Target, an NADPH-dependent FMN reductase-like domain-containing protein from a bacterium: MSPEGPRLAVVSSSMSPTSRSRVGALACADAIRAAGGEADFLDLAEIQLLAYPRSGDDPALLDLVERFNAADGWVVATPTYNFGPSGTLLTFLHYALGSDRGAKWRPFVILTSLAGLRTAMSTDGLARTILHERAAVQVGPPLLMTAADLDSESGAVTSFFGDRIDGQMAALVAYAQAWRTSLRTDDEE
Starting binder, a 66-residue minibinder: SDYFLTKKQAKKMIKYIKNYVKKNPDKISDSTKEIAKKMIEAFRANDYEKATEYIYAMLIIIIKNQ

In silico complex, binder last:
């Protein structure tokens, strides 16, 4: 375990190399580091997931699952398809959350990109999955990212959206530190 | 859809914060003590939305001191 601070797993679930949610996930990782945490970037584009449970013995998936479940907290980043979060993300969570790691109270943040349409259902379903399966704690509202939140010339998040990321990542890192030093050992389950 | 801590969660976070303040009195400014007071007042009033705001403010102060 690194002595410098909590380790947050940042899950990027987009398969597109130009994904807004991936840009947002990378910005979250940078903001975690700036807040004193370590960011472990879990890029789901680097593996091929089959429907649960058919990838259950895949060493690449098992590595990502182990890193996810060992983290002190999470950022979960997904594009919004019309019906919700990416199927890749949901498939990954079926593997990761079903592993019986028993880590109550772990903090998380959701980041999602929207293609000009807003759908609270994409974030509500994901939050419900994480909350009910692991009794995790959502730290603030979802970070909702549109094309307007990217600078068209640099491709980076705007300063306004970057400030929102910074504030929410500071809260996430602070909670994760409390979790790894105290709350994890006080589990009432 | 609620983004604030439950009573149980807030109680655990407040216990953590109180222990830190007890162990580190030299790192706790008067303005930080005021935030902690408001945190406890909100919790006692069952205002977990406000308690959550003050809890996160205290946690951010604590990690910056480390």
């Amino acid at each position: 375990m690194s002595p410098e601070g909590p380790r947050l797993a940042v899950v990027s679930s987009s398969m597109s190399p130009t994904s807004r949610s991936r840009v947002g996930a990378l910005a979250c990782a940078d903001a975690i580091r700036a807040a004193g945490g370590e960011a472990d970037f879990l890029d789901l584009a680097e593996i091929q997931l089959l429907a649960y449970p058919r990838s259950g013995d895949d060493p690449a998936l098992l590595d990502l699952v182990e890193r996810f479940n060992a983290a002190d907290g999470w950022v979960v980043a997904t594009p919004t398809y019309n019906f919700g979060p990416s199927g890749t993300l949901l498939t990954f969570l079926h593997y990761a959350l079903g592993s019986d790691r028993g880590a109550k109270w772990r903090p998380f943040v959701i980041l999602t990109s929207l293609a000009g349409l807003r759908t609270a259902m994409s974030t509500d379903g994901l939050a419900r999955t994480i909350l009910h399966e692991r009794a995790a704690v959502q730290v603030g509202p979802p970070l909702l990212m549109t094309a307007a939140d990217l600078d068209s010339e640099s491709g980076a998040v705007t300063s306004f959206f970057g400030d929102r990321i910074d504030g929410q990542m500071a809260a996430l890192v602070a909670y994760a530190q409390a979790w790894r030093t105290s709350l994890r050992t006080d589990d009432e389950e | 859809s609620d983004y604030f801590l439950t009573k149980k969660q807030a109680k655990k976070m407040i216990k953590y914060i109180k222990n830190y303040v007890k162990k580190n009195p030299d790192k706790i400014s008067d303005s930080t003590k005021e935030i902690a007071k408001k945190m406890i007042e909100a919790f006692r009033a069952n205002d977990y939305e406000k308690a959550t705001e003050y809890i996160y403010a205290m946690l951010i102060i604590i990690i910056k001191n480390q």

The site on the target is mostly greasy, with polar edges. At its center is an alanine-rich helix, where A170, A171, A174 and A178 leave a shallow surface beside V173, Y175 and Q177. The chain continues through S182 and L183 to the acidic D186. On one side lie the loop residues W105 and K104; on another, a loop from A136 to P142 offers V137, Q138 and two prolines. P6, A35, G36 and G37 form a further edge near Q177. The starting binder covers this surface with its first and third helices and a tyrosine, Y3, in the loop before them. Every structure here is a computed model, and every verdict on binding is a prediction drawn from the score of a modeled interface, not a measurement.

The first mutant carries Y3W. In the starting binder, Y3 sits in the N-terminal loop and lies against the target's Q138, G140, P141 and P142. The edit exchanges one aromatic side chain for a larger one. It is predicted to impair binding, and the starting binder remains the running best. The model does not place this mutant reliably, so its new contacts cannot be read. Tryptophan's extra bulk may suit this loop poorly.

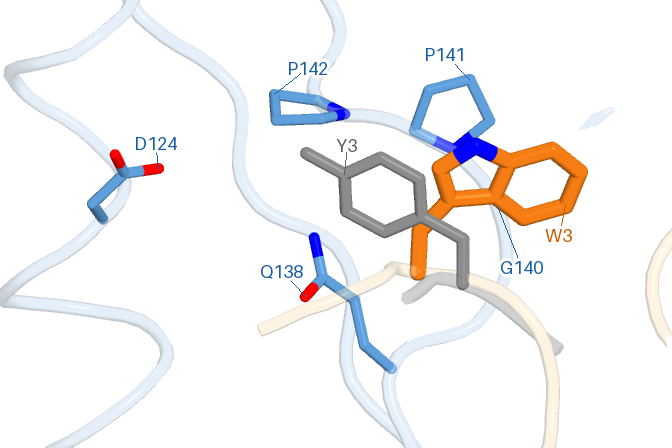
Y3W, with the old side chain in gray, the new one in orange and the target's D124, Q138, G140, P141 and P142 in blue. Dashes in these pictures mark polar contacts in a single prediction; the description keeps to bonds found in a majority of the models.

The next mutant carries M13F. M13, on the binder's first helix, touches the target's Y175 and L183, and the edit replaces a flexible hydrophobic chain with a rigid ring. This mutant is less likely to bind, by the model, and is set aside. Its placement is uncertain too. Since phenylalanine is also hydrophobic, the likelier problem is the shape of the ring in this version of the binder.

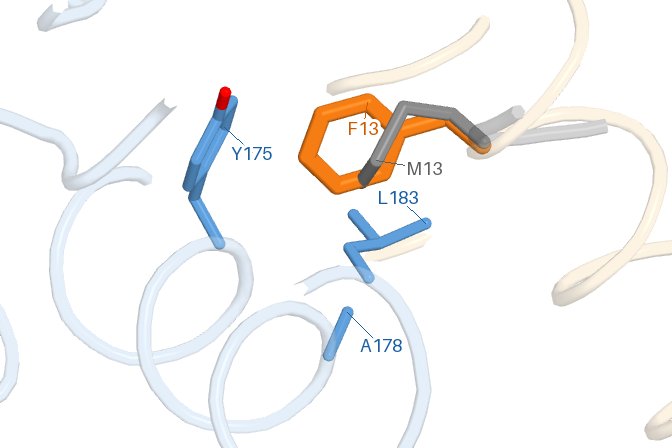
M13F beside the target's Y175, A178 and L183.

I60A moves to the third helix, where I60 rests on the target's A170 and A171. The edit trims the side chain to a single methyl group. The predicted effect is strongly negative, and I60 stays. No dependable arrangement emerges for the mutant. Alanine probably offers too little hydrophobic surface to cover a patch that is itself made of small residues.

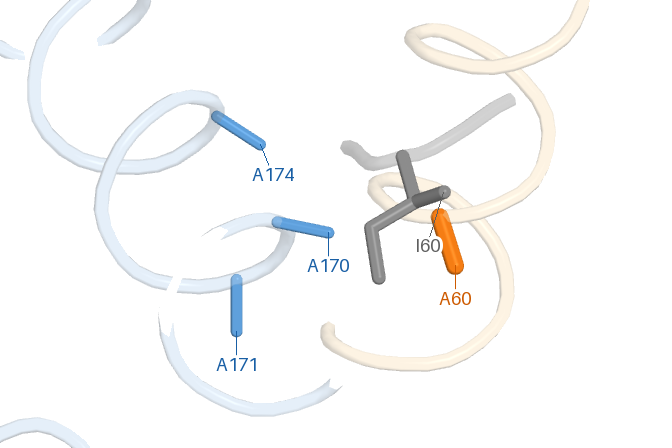
I60A near the target's A170, A171 and A174.

K12Q returns to the first helix. K12 lies along W105 and L183 and reaches D186, an acidic residue of the target. Glutamine is still polar but carries no charge. The edit is predicted to weaken binding, so K12 is kept. The model gives no trustworthy view of Q12's contacts, but losing a positive charge near D186 is a plausible cause.

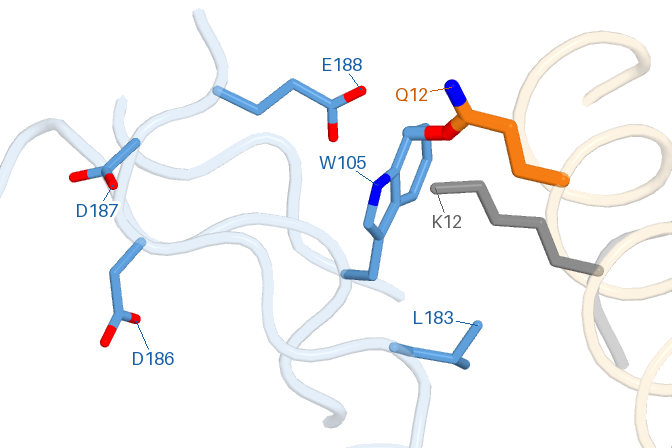
K12Q and the target's W105, L183, D186, D187 and E188.

In the next mutant the edit is I63Y, near the end of the third helix. I63 touches the target's V173, A174 and Q177, and tyrosine brings a ring and a hydroxyl group in its place. The edit is predicted to boost binding by a large margin. This mutant becomes the running best, and Y63 is carried forward. The new side chain keeps all three contacts, adds P6, and hydrogen-bonds to the backbone of G36. Elsewhere, K12 gains a hydrogen bond to the backbone of L183 and Y16 reaches L183, while L59 loses A174. Tyrosine's greater size and its polar hydroxyl probably let it use both the greasy helix and the neighboring loop.

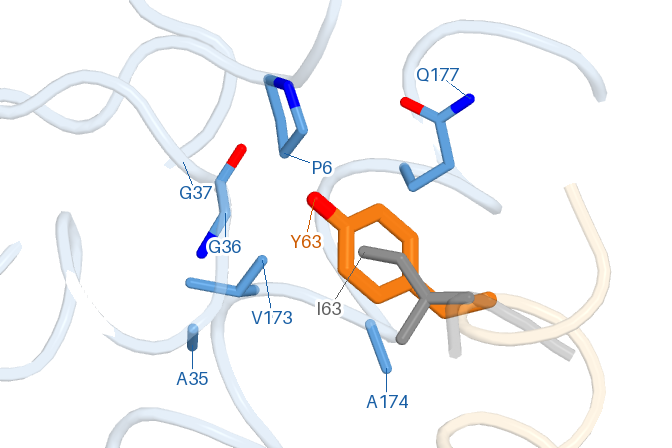
I63Y with the target's P6, A35, G36, G37, V173, A174 and Q177.

K8E reverses a charge on the first helix of the new running best. K8 lies against the target's W105. By the model, the mutant is about as likely to bind as its parent, and K8 is retained. E8 still lies against W105, although Q66, at the far end of the binder, loses its hydrogen bond to Q177. Contact with the tryptophan seems to matter more here than the sign of the charge.

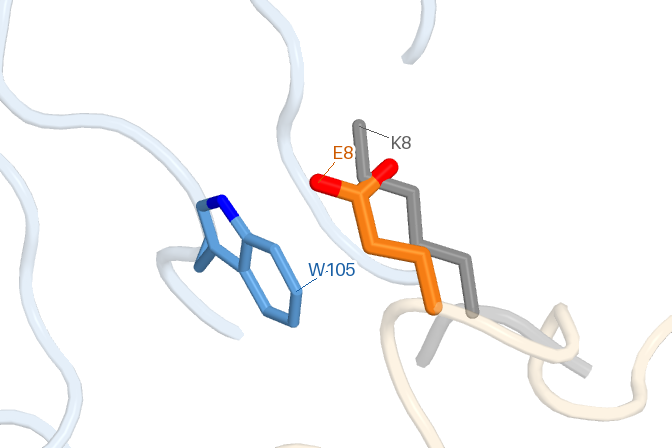
K8E at the target's W105.

M13F now appears again, this time in the binder that carries Y63. M13 still touches Y175 and L183. The predicted effect is neutral, and the running best keeps its methionine. F13 holds both contacts; L59 regains A174 and Y63 touches G36, while Q9 loses V137. The same edit was predicted to be harmful in the starting binder, so its cost appears to depend on the rest of the interface. Either hydrophobic side chain seems acceptable in this setting.

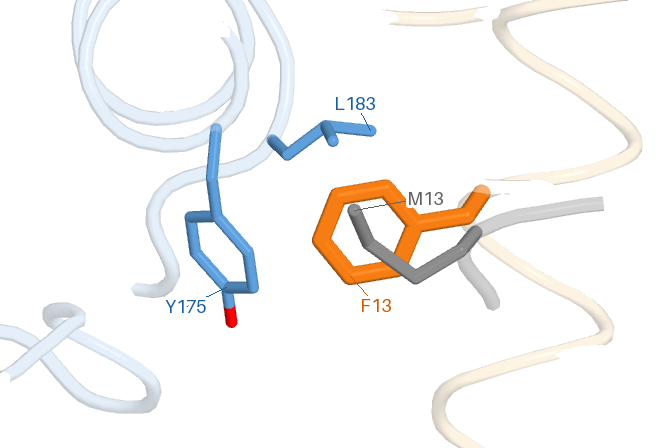
M13F in the binder carrying Y63, with the target's Y175 and L183.

Y63H tests the tyrosine just adopted. Y63 touches P6, V173, A174 and Q177 and hydrogen-bonds to the backbone of G36. Histidine is also aromatic and able to hydrogen-bond, but smaller. The edit is predicted to diminish binding, and Y63 stays. H63 hydrogen-bonds to the backbone of A35 instead and keeps V173 and A174, but P6 and Q177 are lost; Q9 also loses V137. The shorter side chain probably covers too little of this edge.

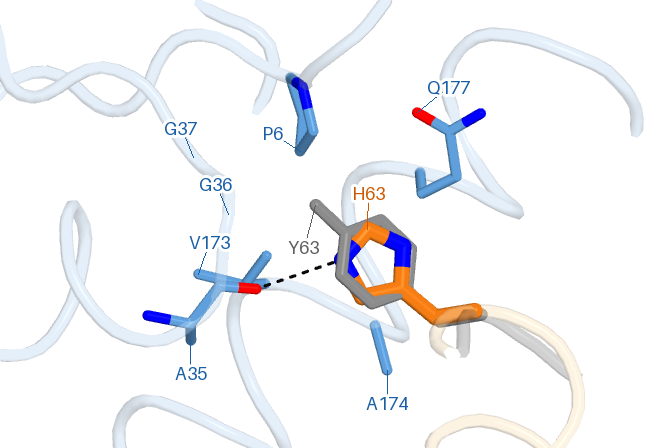
Y63H and the target's P6, A35, G36, G37, V173, A174 and Q177.

Y16N affects the middle of the first helix, where Y16 lies over the target's A178, S182 and L183. Asparagine is small and polar and has no ring. This mutant is far less likely to bind, by the model, and Y16 remains. The pose is too uncertain to show what N16 does. Losing a broad aromatic surface over A178 and L183 is the simplest explanation.

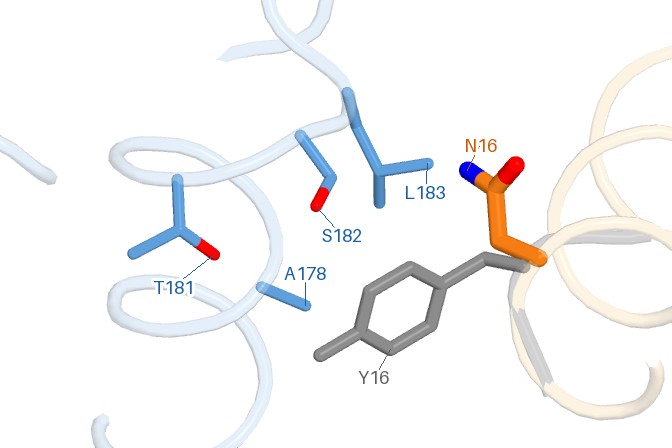
Y16N, laid onto the pose of the earlier design, with the target's A178, T181, S182 and L183.

Y16F alters the same residue more gently, removing only the hydroxyl group from the ring that covers A178, S182 and L183. The model predicts essentially unchanged binding, and the running best keeps its tyrosine. F16 touches the same three target residues. The hydroxyl therefore seems to add little here, while the ring fits the hydrophobic surface.

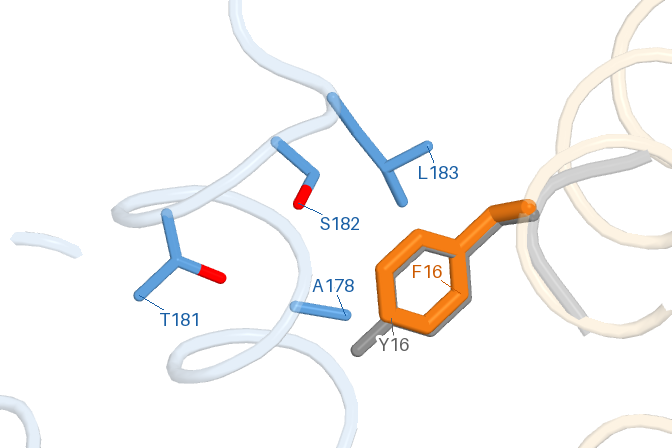
Y16F over the target's A178, T181, S182 and L183.

Y3F makes the equivalent change in the N-terminal loop, where Y3 touches Q138, G140, P141 and P142. Again, only the hydroxyl is removed. Predicted binding barely shifts, so Y3 stays. F3 holds G140 and P141 but gives up Q138 and P142. An aromatic ring against the glycine and proline may be enough to preserve most of this residue's value.

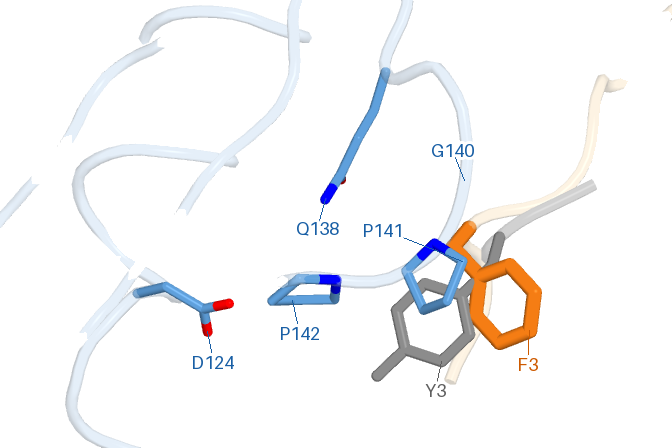
Y3F by the target's D124, Q138, G140, P141 and P142.

L5Y lies two residues further along the binder, still in the loop. L5 makes only marginal contact with the target's V137, and the edit supplies a much larger side chain. It is predicted to weaken binding severely, and L5 is kept. Yet Y5 makes fuller contact with V137, and Y56 gains a hydrogen bond to the backbone of G140. These contacts do not explain the result, which is a reminder that added contacts do not guarantee a better prediction.

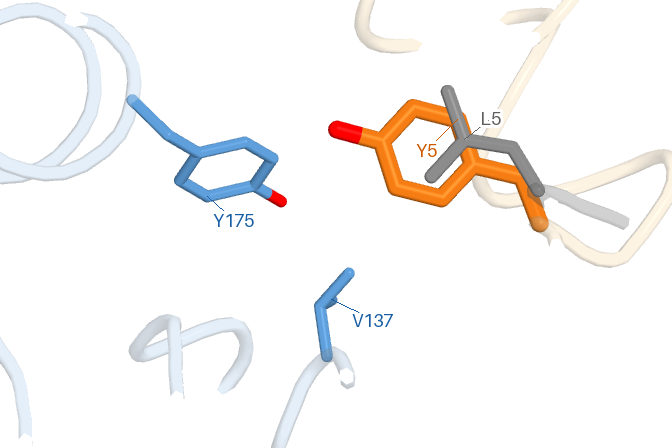
L5Y with the target's V137 and Y175.

Y16A takes away the whole ring that covers A178, S182 and L183, leaving a methyl group. The predicted effect is strongly negative, and Y16 remains in place. A16 has no reliably modeled contacts. Alongside the results for asparagine and phenylalanine, this suggests that the large aromatic surface is what the position needs.

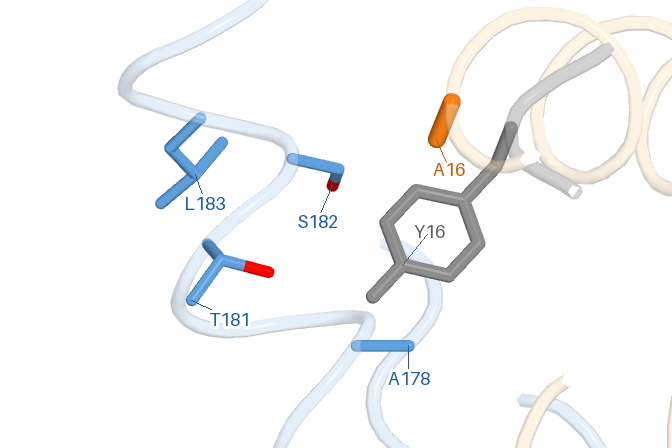
Y16A and the target's A178, T181, S182 and L183.

D2E extends an acidic side chain near the binder's N-terminus by one carbon. D2 makes no lasting contact with the target. The mutant is predicted to bind about as well as the running best, which keeps D2. E2 makes no lasting contact either. With the charge unchanged and no target residue engaged, little difference is expected.

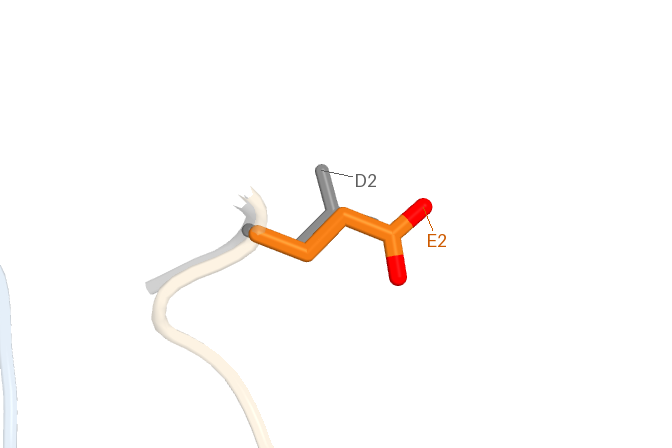
D2E, with no target residue close enough to be drawn.

L59Y enlarges a side chain on the third helix. L59 touches the target's Y175, and the edit puts a second tyrosine next to that one. It is predicted to impair binding greatly, and L59 is retained. The modeled position of Y59 is not dependable. The larger, more polar side chain may be hard to accommodate where a compact leucine already fits.

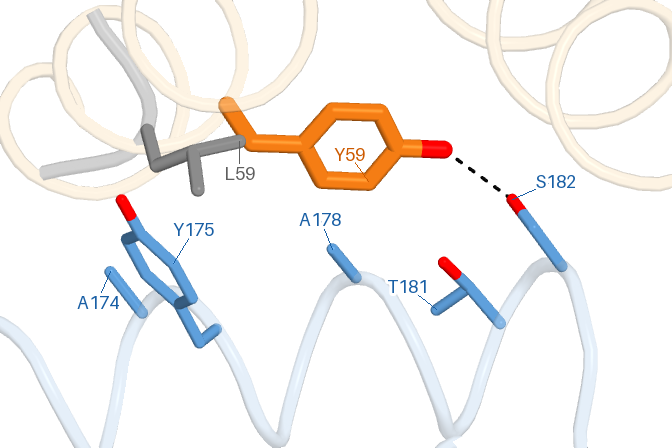
L59Y near the target's A174, Y175, A178, T181 and S182.

Y56T works in the opposite direction on the same helix. Y56 lies against V139, A171 and Y175, and threonine replaces its ring with a small side chain that keeps a hydroxyl. The mutant is far more likely to bind, by the model; it becomes the running best, and T56 joins Y63. T56 gives up V139 and A171 but still touches Y175 and hydrogen-bonds to it. Around it, K12 exchanges its hydrogen bond at L183 for a salt bridge with D186, and M13 gains V137. There are costs: Y16 loses L183, I60 loses A170, and K8 comes near the like-charged K104. A smaller side chain may let the surrounding residues settle better, though the contacts alone cannot prove it.

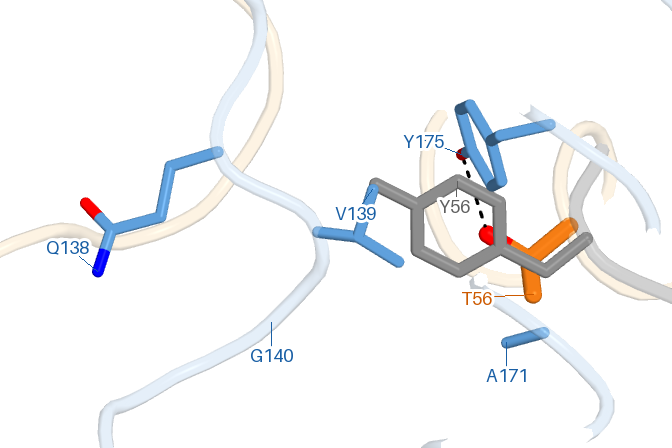
Y56T with the target's Q138, V139, G140, A171 and Y175.

The best design overall carries two edits to the starting binder, I63Y and Y56T: SDYFLTKKQAKKMIKYIKNYVKKNPDKISDSTKEIAKKMIEAFRANDYEKATEYITAMLIIIYKNQ

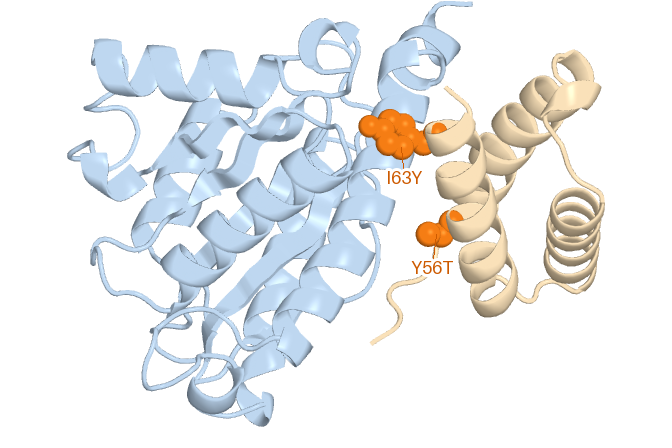
The complete complex, with the target in pale blue, the binder in pale orange, and the side chains that differ from the starting binder as orange spheres.

What this target wants, as far as the predictions go, is a close hydrophobic cover over its alanine-rich helix, with polar groups at the edges. Position 63 favors tyrosine, which spans V173, A174 and Q177 and hydrogen-bonds to the nearby loop backbone; isoleucine and histidine are predicted to do less well. Position 16 needs a large aromatic ring, with or without its hydroxyl, and small replacements should be avoided. Position 60 favors isoleucine over alanine, and position 59 leucine over tyrosine. Position 56 favors small, hydroxyl-bearing threonine over tyrosine, so bigger is not always better. At position 12, lysine suits the acidic D186 better than uncharged glutamine, though that comparison was made only in the starting binder. Position 13 accepts methionine, while phenylalanine's effect depends on the surrounding design. Position 3 favors tyrosine or phenylalanine; tryptophan looks worse, but only in the starting binder. Position 8 tolerates either charge beside W105, at least before T56 is present. Leucine at position 5 is best left alone, for reasons the contacts do not reveal, and position 2 offers little to gain from a longer acid.